Student: The site on this ArsR family transcriptional regulator from Actinomycetes mixes oily side chains with several arginines, a lysine and a glutamate. How does an antibody Fv cover the greasy parts while accommodating the charges?

The target is: MSVDAVLGALADPTRRELLDVLAELGQASATTLGARLPVTRQAVMKHLLVLEQAGLVSSWRAGRQVLYQVESGPLEGASRYLSGLASSWDRRLAMLKRVAEQ

The starting Fv is: VH: EVQLVESGGGLVQPGRSLTLSCGASGFTFSDYSMHWVRQAPGKGLEWVSGIIAIIDYIGYADSVKGRFIISRDNAKNSLYLHMRSLTAEDTALYYCAKVLSDDDDYDTIFDYWGQGTLVTVSS VL: QSVLTQPPSVSAAPGQKVAISCSGSTSYLRRNGASWYQQFPGTAPKLLLYDNNKRPSGIPDRFSGSKSGTSATLGITGLQTGDEAVYFCSTVDLKTLSALFGGGTKLTVL

Here is the predicted structure of the unmutated complex.
């Protein structure tokens, strides 16, 4: 999954809260998640689709409903990307400081 | 009685556009997800596009993405497929299909199909 | 190529039984239910089974289904010449909210 899709999906505080609740429960339906969040079931379903398409959740049918669970892999990938970026900036700033102090 | 009637098919040249229509009756049209499925002559079924009613989401097969536009008019009980940049690979019988349930989490179980409208793309 | 694999054809005599297989990857049939459609020549597909083994109203109980792992099976008993048709398996792709279809199996009743 692209880092852009993961970061875009995580930019919404409701989606981050949804992920936290889902991780706590292990697996849950949109109905169960809607009972834990201050949004409609329809809104939960829209958020879950964004998260699924970013790879942050996986889903399957259990009879007449869909169950979801979190997927940490893409999150770990995005974390490595951000850590690498921060390290790159630190190296560049350290170089600039060294030049300025002569 | 649920009834789906497709129209608008025909013979067109490659690169041209065509609009398909599907008239629906016998159910509350706005409550149900609606889909287009096509079948090339002598071949199997291929999902083309769908509107998922509960979240108002539109999906497309990769083979048609950017060229086809699905839409619906709930006041007219009609589903549409606007097709641009047609190629020979788009030659098929195009079916309008209704999902089984209005209240399930996402399904692509099609309990009613129209008889199809034929699109032939040829020089 | 279909994501769902079916044999191209099967045949049996009237009164006998057949099984039509449908196999897919772990991501599809293991996780999601199977549907089956019957298509006579020159007609639209008709829903035979959904959620692996549920029959819509009007479908006789000689049509049955099961799913095990990544494989789904349509069973037909008491074969009639009127059962001669193409049978498609199908499932949902929850990432794209689309339908996936097998390549179809032509049943010949001899």
């Amino acid at each position: 999954m692209s880092v852009d899709a993961v970061l875009g999906a995580l930019a919404d505080p409701t989606r981050r809260e949804l992920l936290d609740v889902l991780a706590e429960l292990g697996q849950a339906s949109a109905t169960t998640l809607g009972a834990r969040l201050p949004v409609t079931r329809q809104a939960v379903m829209k958020h879950l689709l964004v998260l699924e398409q970013a790879g942050l959740v996986s889903s399957w049918r259990a009879g007449r409903q869909v169950l979801y669970q979190v997927e940490s892999g893409p999150l770990e990938g995005a974390s490595r990307y951000l850590s690498g970026l921060a390290s790159s900036w630190d190296r560049r700033l350290a170089m600039l400081k060294r030049v300025a102090e002569q | 009685e649920v009834q789906l009637v497709e129209s608008g098919g025909g013979l067109v040249q490659p690169g041209r556009s065509l609009t398909l229509s599907c008239g629906a009756s016998g159910f509350t049209f706005s409550d149900y997800s609606m889909h287009w499925v096509r079948q090339a002559p002598g071949k199997g079924l291929e999902w083309v596009s769908g509107i998922i009613a509960i979240i108002d989401y539109i999906g497309y097969a990769d083979s048609v993405k950017g060229r086809f536009i699905i839409s619906r008019d709930n006041a007219k009980n009609s589903l549409y497929l606007h097709m641009r940049s047609l190629t020979a690979e788009d030659t098929a019988l195009y079916y309008c299909a209704k999902v089984l349930s209005d209240d399930d989490d996402y399904d692509t179980i099609f309990d009613y199909w129209g008889q199809g409208t034929l699109v032939t793309v040829s020089s | 190529q279909s994501v769902l694999t079916q044999p191209p054809s099967v045949s049996a005599a009237p009164g006998q039984k057949v099984a039509i297989s449908c196999s897919g990857s772990t991501s599809y049939l293991r996780r999601n239910g199977a549907s089956w459609y019957q298509q006579f020549p020159g007609t639209a597909p008709k829903l035979l089974l959904y959620d692996n083994n549920k029959r819509p109203s009007g479908i006789p109980d000689r049509f049955s289904g099961s799913k095990s792992g990544t494989s789904a099976t349509l069973g037909i008993t008491g074969l009639q010449t009127g059962d001669e048709a193409v049978y498609f398996c199908s499932t949902v792709d929850l990432k794209t909210l689309s339908a996936l279809f097998g390549g179809g199996t032509k049943l010949t009743v001899l």

Tutor: We can judge each round against the best design so far, numbering residues sequentially along each chain. All structures and binding outcomes here are computed, not measured.

Student: Heavy-chain Tyr106 lies against target Met45, and its backbone hydrogen-bonds to target Arg61. Does mutating tyrosine 106 to isoleucine affect binding?

Tutor: It seems to: predicted binding weakens sharply, and no reliable pose emerges. Isoleucine probably cannot cover the methionine as a broad ring does.

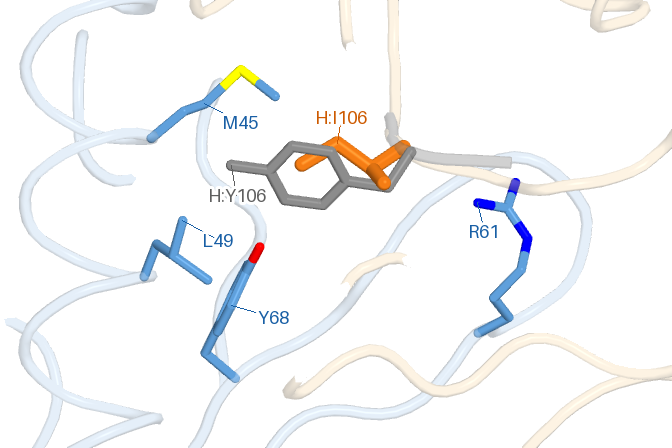
Heavy-chain tyrosine 106 (gray) to isoleucine (orange), with target Met45, Leu49, Arg61 and Tyr68 (blue). Throughout, dashed lines are the polar contacts of just the one model drawn; only those that persist from model to model count as bonds in the text.

Student: Would heavy-chain isoleucine 55 to valine leave binding unaffected? The isoleucine touches target Met45 and Lys46.

Tutor: No, predicted binding drops, and the pose is uncertain. Being one carbon smaller, valine may fill that space less well.

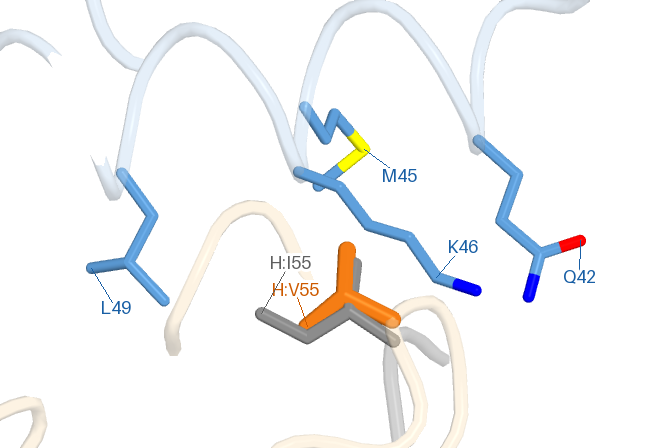
Heavy-chain isoleucine 55 to valine, with target Gln42, Met45, Lys46 and Leu49.

Student: What happens with heavy-chain isoleucine 55 to glutamate plus tyrosine 106 to glutamine? Both original residues touch target Met45.

Tutor: Binding probably deteriorates greatly, with no dependable pose. Polar groups likely suit the methionine poorly, though the two effects cannot be separated.

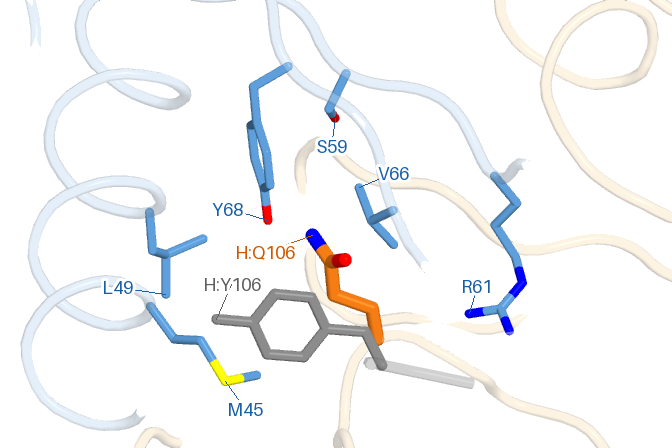
Heavy-chain tyrosine 106 to glutamine, laid onto the earlier pose, with target Met45, Leu49 and Arg61.

Student: Light-chain Leu94 rests on target Ser59, Trp60 and Val66. Tell me whether leucine 94 to arginine affects binding.

Tutor: It seems to: modelled binding weakens, and the placement is unclear. A charge may be unwelcome on this largely nonpolar patch.

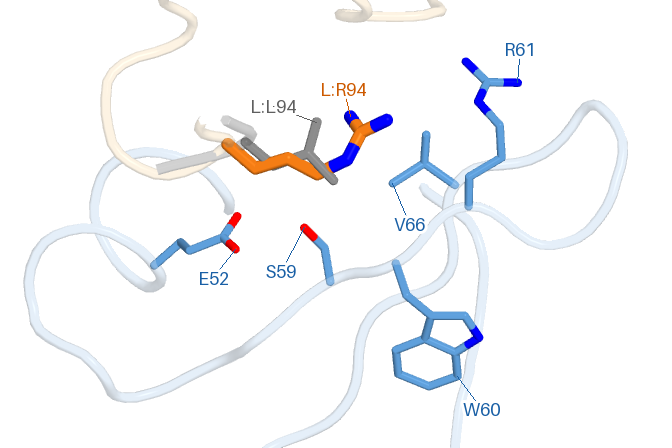
Light-chain leucine 94 to arginine, with target Ser59, Trp60, Arg61 and Val66.

Student: Next come heavy-chain aspartate 105 to glycine and light-chain arginine 31 to tyrosine. The aspartate forms a salt bridge with target Arg41 and contacts Arg61, Gln65 and Val66. The arginine touches target Trp60 and pairs backbones with Arg61. Would binding be unaffected?

Tutor: No, predicted binding falls steeply, without a trustworthy pose. Losing the salt bridge could matter, but either mutation might be responsible.

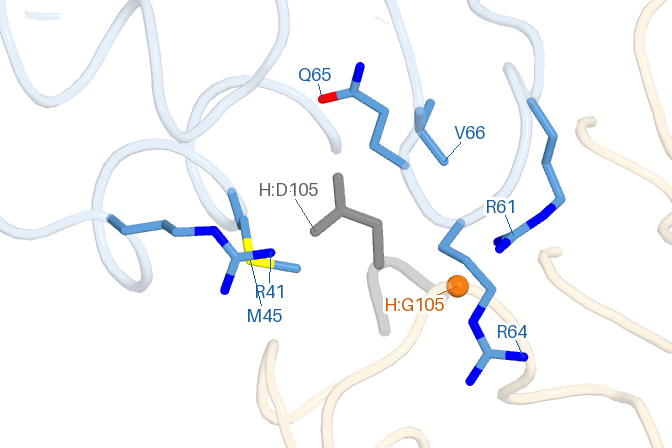
Heavy-chain aspartate 105 to glycine, laid onto the earlier pose, with target Arg41, Arg61, Gln65 and Val66.

Student: Light-chain Gly33 has no lasting target contact. What happens with glycine 33 to alanine?

Tutor: Binding probably stays level. Alanine makes no steady contact either. Heavy-chain Asp103 and Asp104 gain salt bridges to target Arg64 and Arg61, respectively, without apparent benefit, so we still have the starting design.

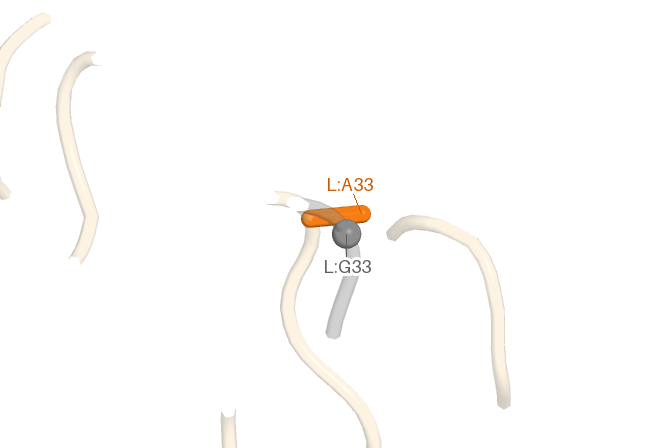
Light-chain glycine 33 to alanine, with no target residue close enough to draw.

Student: At that same position, does light-chain glycine 33 to histidine affect binding?

Tutor: It seems to: predicted binding improves, making this the best design so far. Histidine lies against target Arg61 and hydrogen-bonds to the Gly63 backbone, apparently spanning a gap that alanine cannot. Neighbouring light-chain Asn32 shifts its hydrogen bond from the backbone of Arg61 to the side chain.

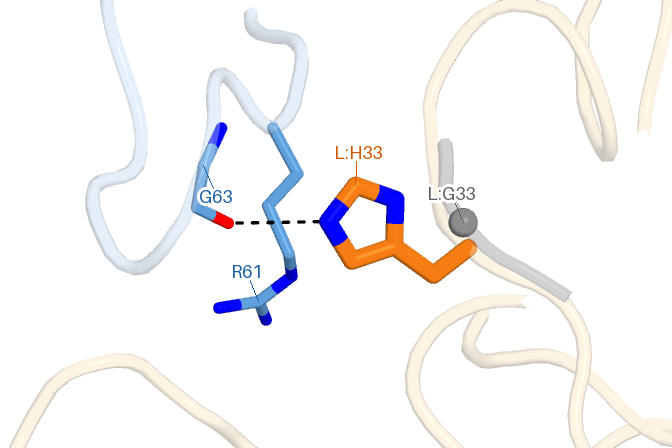
Light-chain glycine 33 to histidine, with target Arg61 and Gly63.

Student: Would heavy-chain serine 101 to arginine with light-chain valine 92 to leucine leave binding unaffected? Neither original residue steadily touches the target.

Tutor: No, predicted binding rises, and both join His33 in the best design so far. The new arginine packs against target Arg64 despite their like charges, while the leucine grazes Arg61. Added contact may outweigh repulsion, but neither mutation can be credited alone.

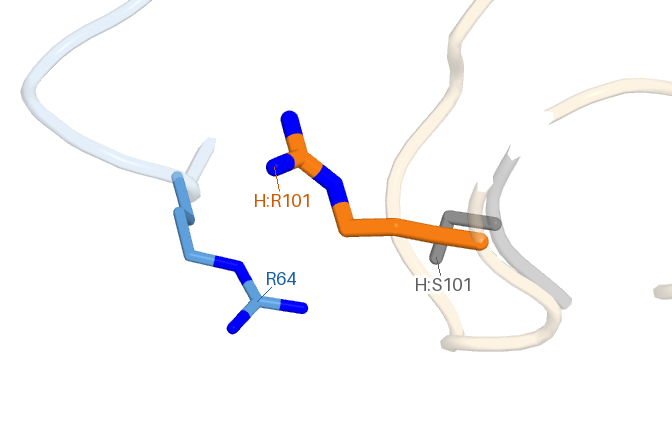
Heavy-chain serine 101 to arginine, with target Arg64.

Student: Light-chain Leu94 now touches target Trp60 and Val66. What happens with leucine 94 to arginine in this background?

Tutor: Binding probably deteriorates greatly. The arginine hydrogen-bonds to target Ser59 but leaves Trp60 and sits near positive Arg61, while heavy-chain Tyr106 loses hold of target Met45. Repulsion and lost packing are plausible causes.

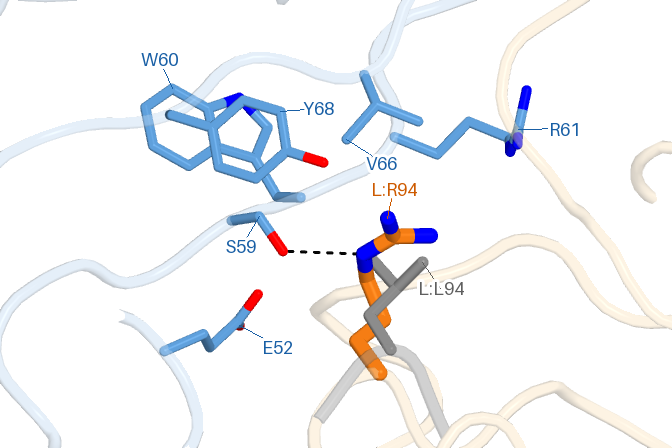
Light-chain leucine 94 to arginine, with target Ser59, Trp60, Arg61 and Val66.

Student: Light-chain Asn32 touches and hydrogen-bonds to target Arg61. Tell me whether asparagine 32 to aspartate affects binding.

Tutor: It seems to: predicted binding weakens sharply, even though aspartate forms a salt bridge with Arg61. The contacts don't readily explain this. Stripping water from a charge may cost more than the pairing returns.

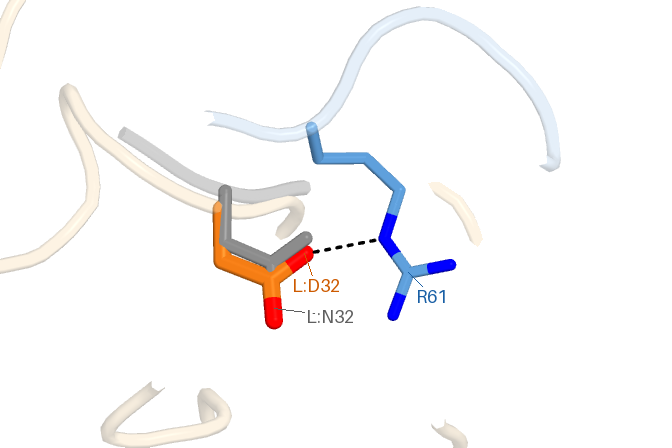
Light-chain asparagine 32 to aspartate, with target Arg61.

Student: Would heavy-chain aspartate 105 to serine with light-chain leucine 94 to valine leave binding unaffected? The aspartate now pairs with target Arg41 and touches Arg64, and the leucine covers target Trp60 and Val66.

Tutor: No, predicted binding drops a long way. Serine makes only a backbone hydrogen bond to target Arg61, and valine touches Glu52 instead of the nonpolar patch. Either the missing salt bridge or the missing packing could be responsible.

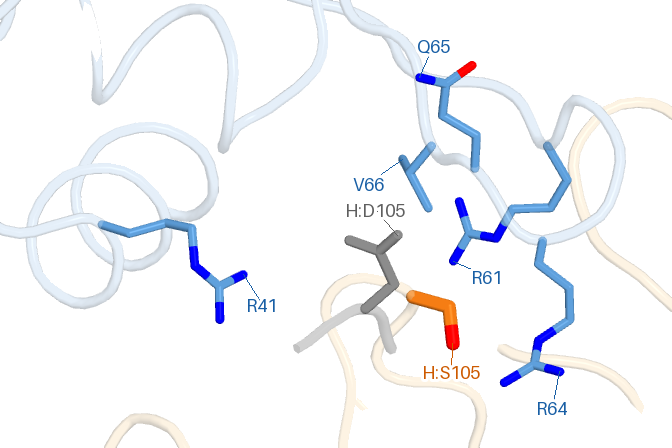
Heavy-chain aspartate 105 to serine, with target Arg41, Arg61 and Arg64.

Student: What about heavy-chain isoleucine 55 to glutamine with light-chain leucine 94 to arginine? These replace contacts with target Met45 and Lys46, and with Trp60 and Val66.

Tutor: Binding probably deteriorates greatly, and no convincing pose appears. That arginine is already unfavorable alone, so we learn little about the glutamine.

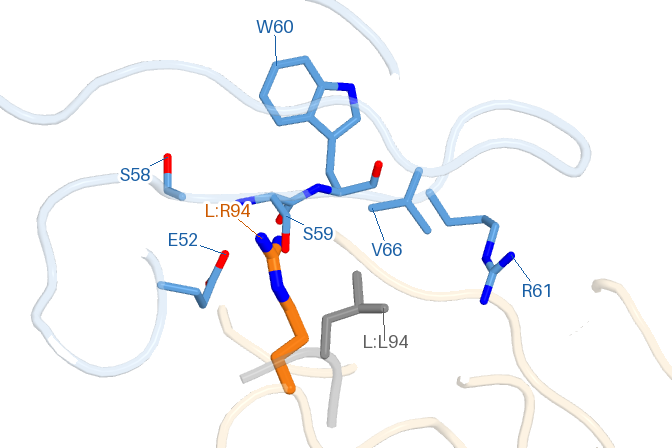
Light-chain leucine 94 to arginine, laid onto the earlier pose, with target Trp60, Arg61 and Val66.

Student: Heavy-chain Tyr57 rests on target Leu49, and light-chain Leu92 brushes target Arg61. Does tyrosine 57 to phenylalanine with leucine 92 to serine affect binding?

Tutor: It seems to: modelled binding weakens. Phenylalanine keeps the Leu49 contact, while serine has no steady hold on the target. The cause could be the missing hydroxyl or the leucine's lost bulk.

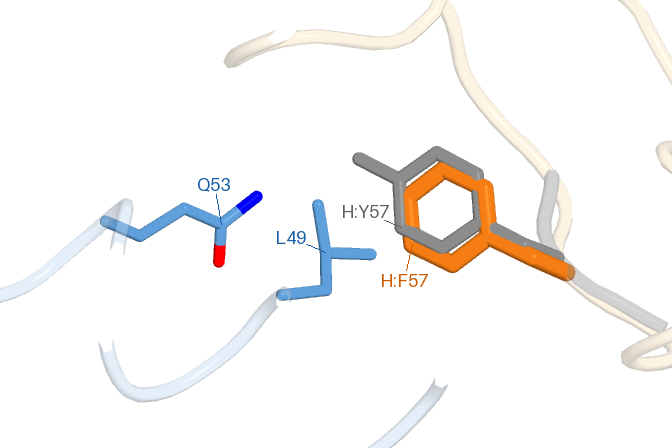
Heavy-chain tyrosine 57 to phenylalanine, with target Leu49 and Gln53.

Student: Would light-chain histidine 33 to phenylalanine plus lysine 95 to glutamate leave binding unaffected? The histidine contacts target Arg61 and Gly63. The lysine lies against target Glu52, its backbone hydrogen-bonding to Gln53.

Tutor: No, predicted binding falls heavily. Phenylalanine touches both of histidine's partners but loses the hydrogen bond, and glutamate puts a negative charge beside Glu52. Both may contribute.

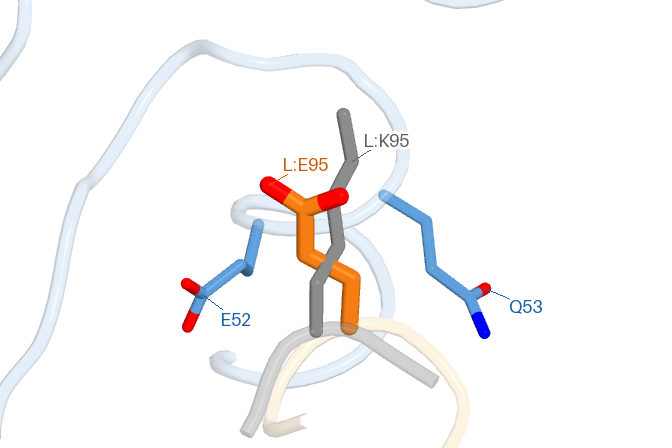
Light-chain lysine 95 to glutamate, with target Glu52 and Gln53.

Student: What happens with light-chain asparagine 32 to aspartate plus lysine 95 to isoleucine? The asparagine holds target Arg61, and the lysine meets target Glu52 and Gln53.

Tutor: Binding probably deteriorates greatly, leaving the pose unresolved. The aspartate alone could account for that, so the isoleucine's effect is unknown.

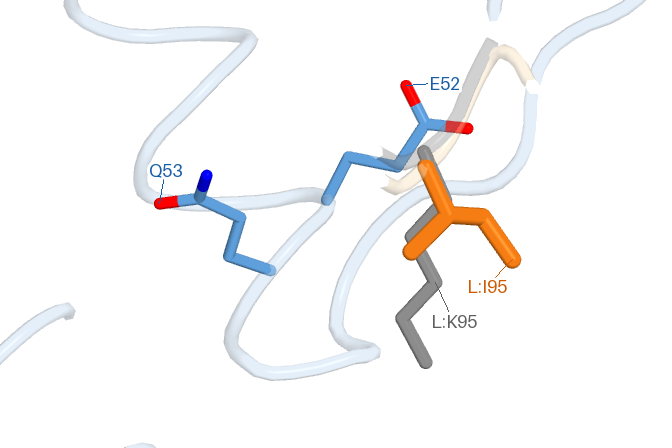
Light-chain lysine 95 to isoleucine, with target Glu52 and Gln53.

Student: Heavy-chain Thr108 makes no persistent target contact. Does threonine 108 to serine affect binding?

Tutor: It doesn't appear to in the prediction. Serine also stays clear of the target, so the methyl group seems dispensable. The best design so far keeps threonine.

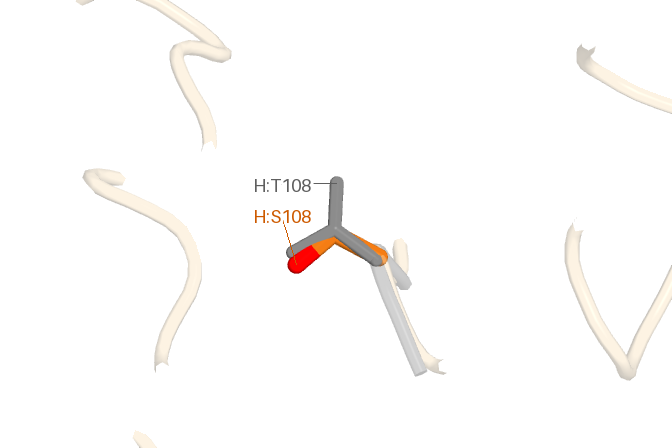
Heavy-chain threonine 108 to serine, with no target residue close enough to draw.

Student: Would heavy-chain arginine 101 to asparagine with light-chain asparagine 32 to aspartate leave binding unaffected? The original residues touch target Arg64 and Arg61, respectively.

Tutor: No, predicted binding drops sharply, with no settled pose. Removing a like charge brings no rescue, though the aspartate obscures what heavy-chain Arg101 contributes.

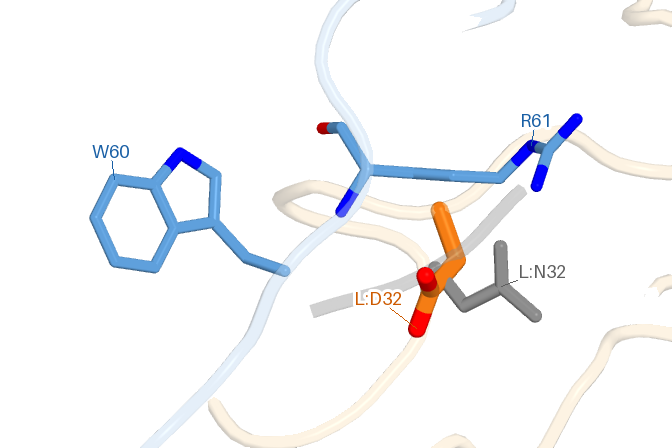
Light-chain asparagine 32 to aspartate, with target Trp60 and Arg61.

Student: What happens with heavy-chain tyrosine 106 to isoleucine and light-chain leucine 92 to arginine? The tyrosine now packs against target Met45 and hydrogen-bonds to its backbone and to Arg61, which the leucine skims.

Tutor: Binding probably deteriorates greatly, and the pose is unreliable. Losing the ring is unfavorable alone in the starting design, and another positive charge near Arg61 may add to that.

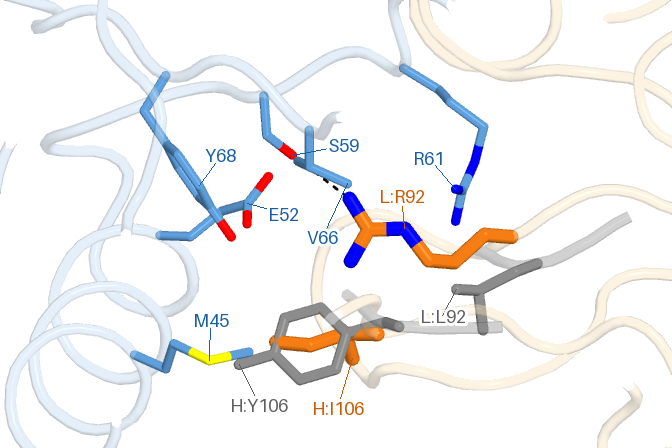
Heavy-chain tyrosine 106 to isoleucine and light-chain leucine 92 to arginine, with target Met45, Glu52 and Arg61.

Student: Which design comes out best overall?

Tutor: The one carrying light-chain glycine 33 to histidine, light-chain valine 92 to leucine and heavy-chain serine 101 to arginine. Its predicted binding is far better than the start's, with moderate confidence in the interface.

Its sequence is: VH: EVQLVESGGGLVQPGRSLTLSCGASGFTFSDYSMHWVRQAPGKGLEWVSGIIAIIDYIGYADSVKGRFIISRDNAKNSLYLHMRSLTAEDTALYYCAKVLRDDDDYDTIFDYWGQGTLVTVSS VL: QSVLTQPPSVSAAPGQKVAISCSGSTSYLRRNHASWYQQFPGTAPKLLLYDNNKRPSGIPDRFSGSKSGTSATLGITGLQTGDEAVYFCSTLDLKTLSALFGGGTKLTVL

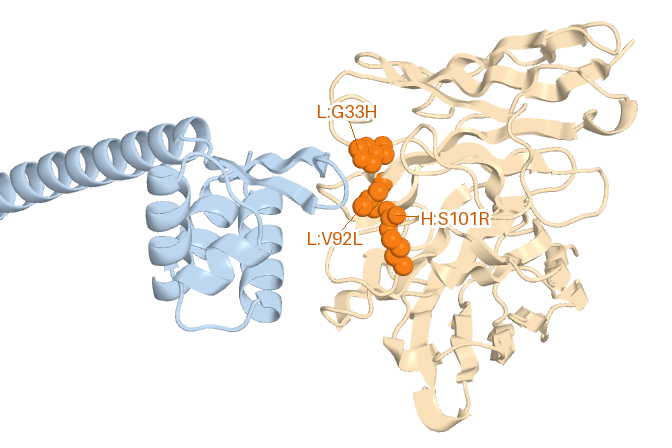
The final complex, with the target pale blue, the binder pale orange and side chains that differ from the start as orange spheres.

Student: So what does this target want from a binder?

Tutor: The predictions favor substantial nonpolar or aromatic side chains on its oily patches: heavy-chain Ile55 and Tyr106 on target Met45, and light-chain Leu94 on target Trp60 and Val66. Heavy-chain Ile54 and Tyr57 and light-chain Leu97 extend that cover across target Met45 and Leu49.

Around target Arg61, they favor neutral light-chain Asn32 and a ring that can hydrogen-bond, light-chain His33. Heavy-chain aspartates 103, 104, 105 and 107 pair with the target's arginines, and light-chain Lys95 meets target Glu52, though none is tested alone. Heavy-chain Arg101 and light-chain Leu92 are favored as a pair.

The predictions argue against shrinking heavy-chain Ile55, removing the heavy-chain Tyr106 ring, or placing arginine at light-chain 94 or aspartate at light-chain 32. Even beside a target arginine, an added salt bridge does not guarantee better predicted binding.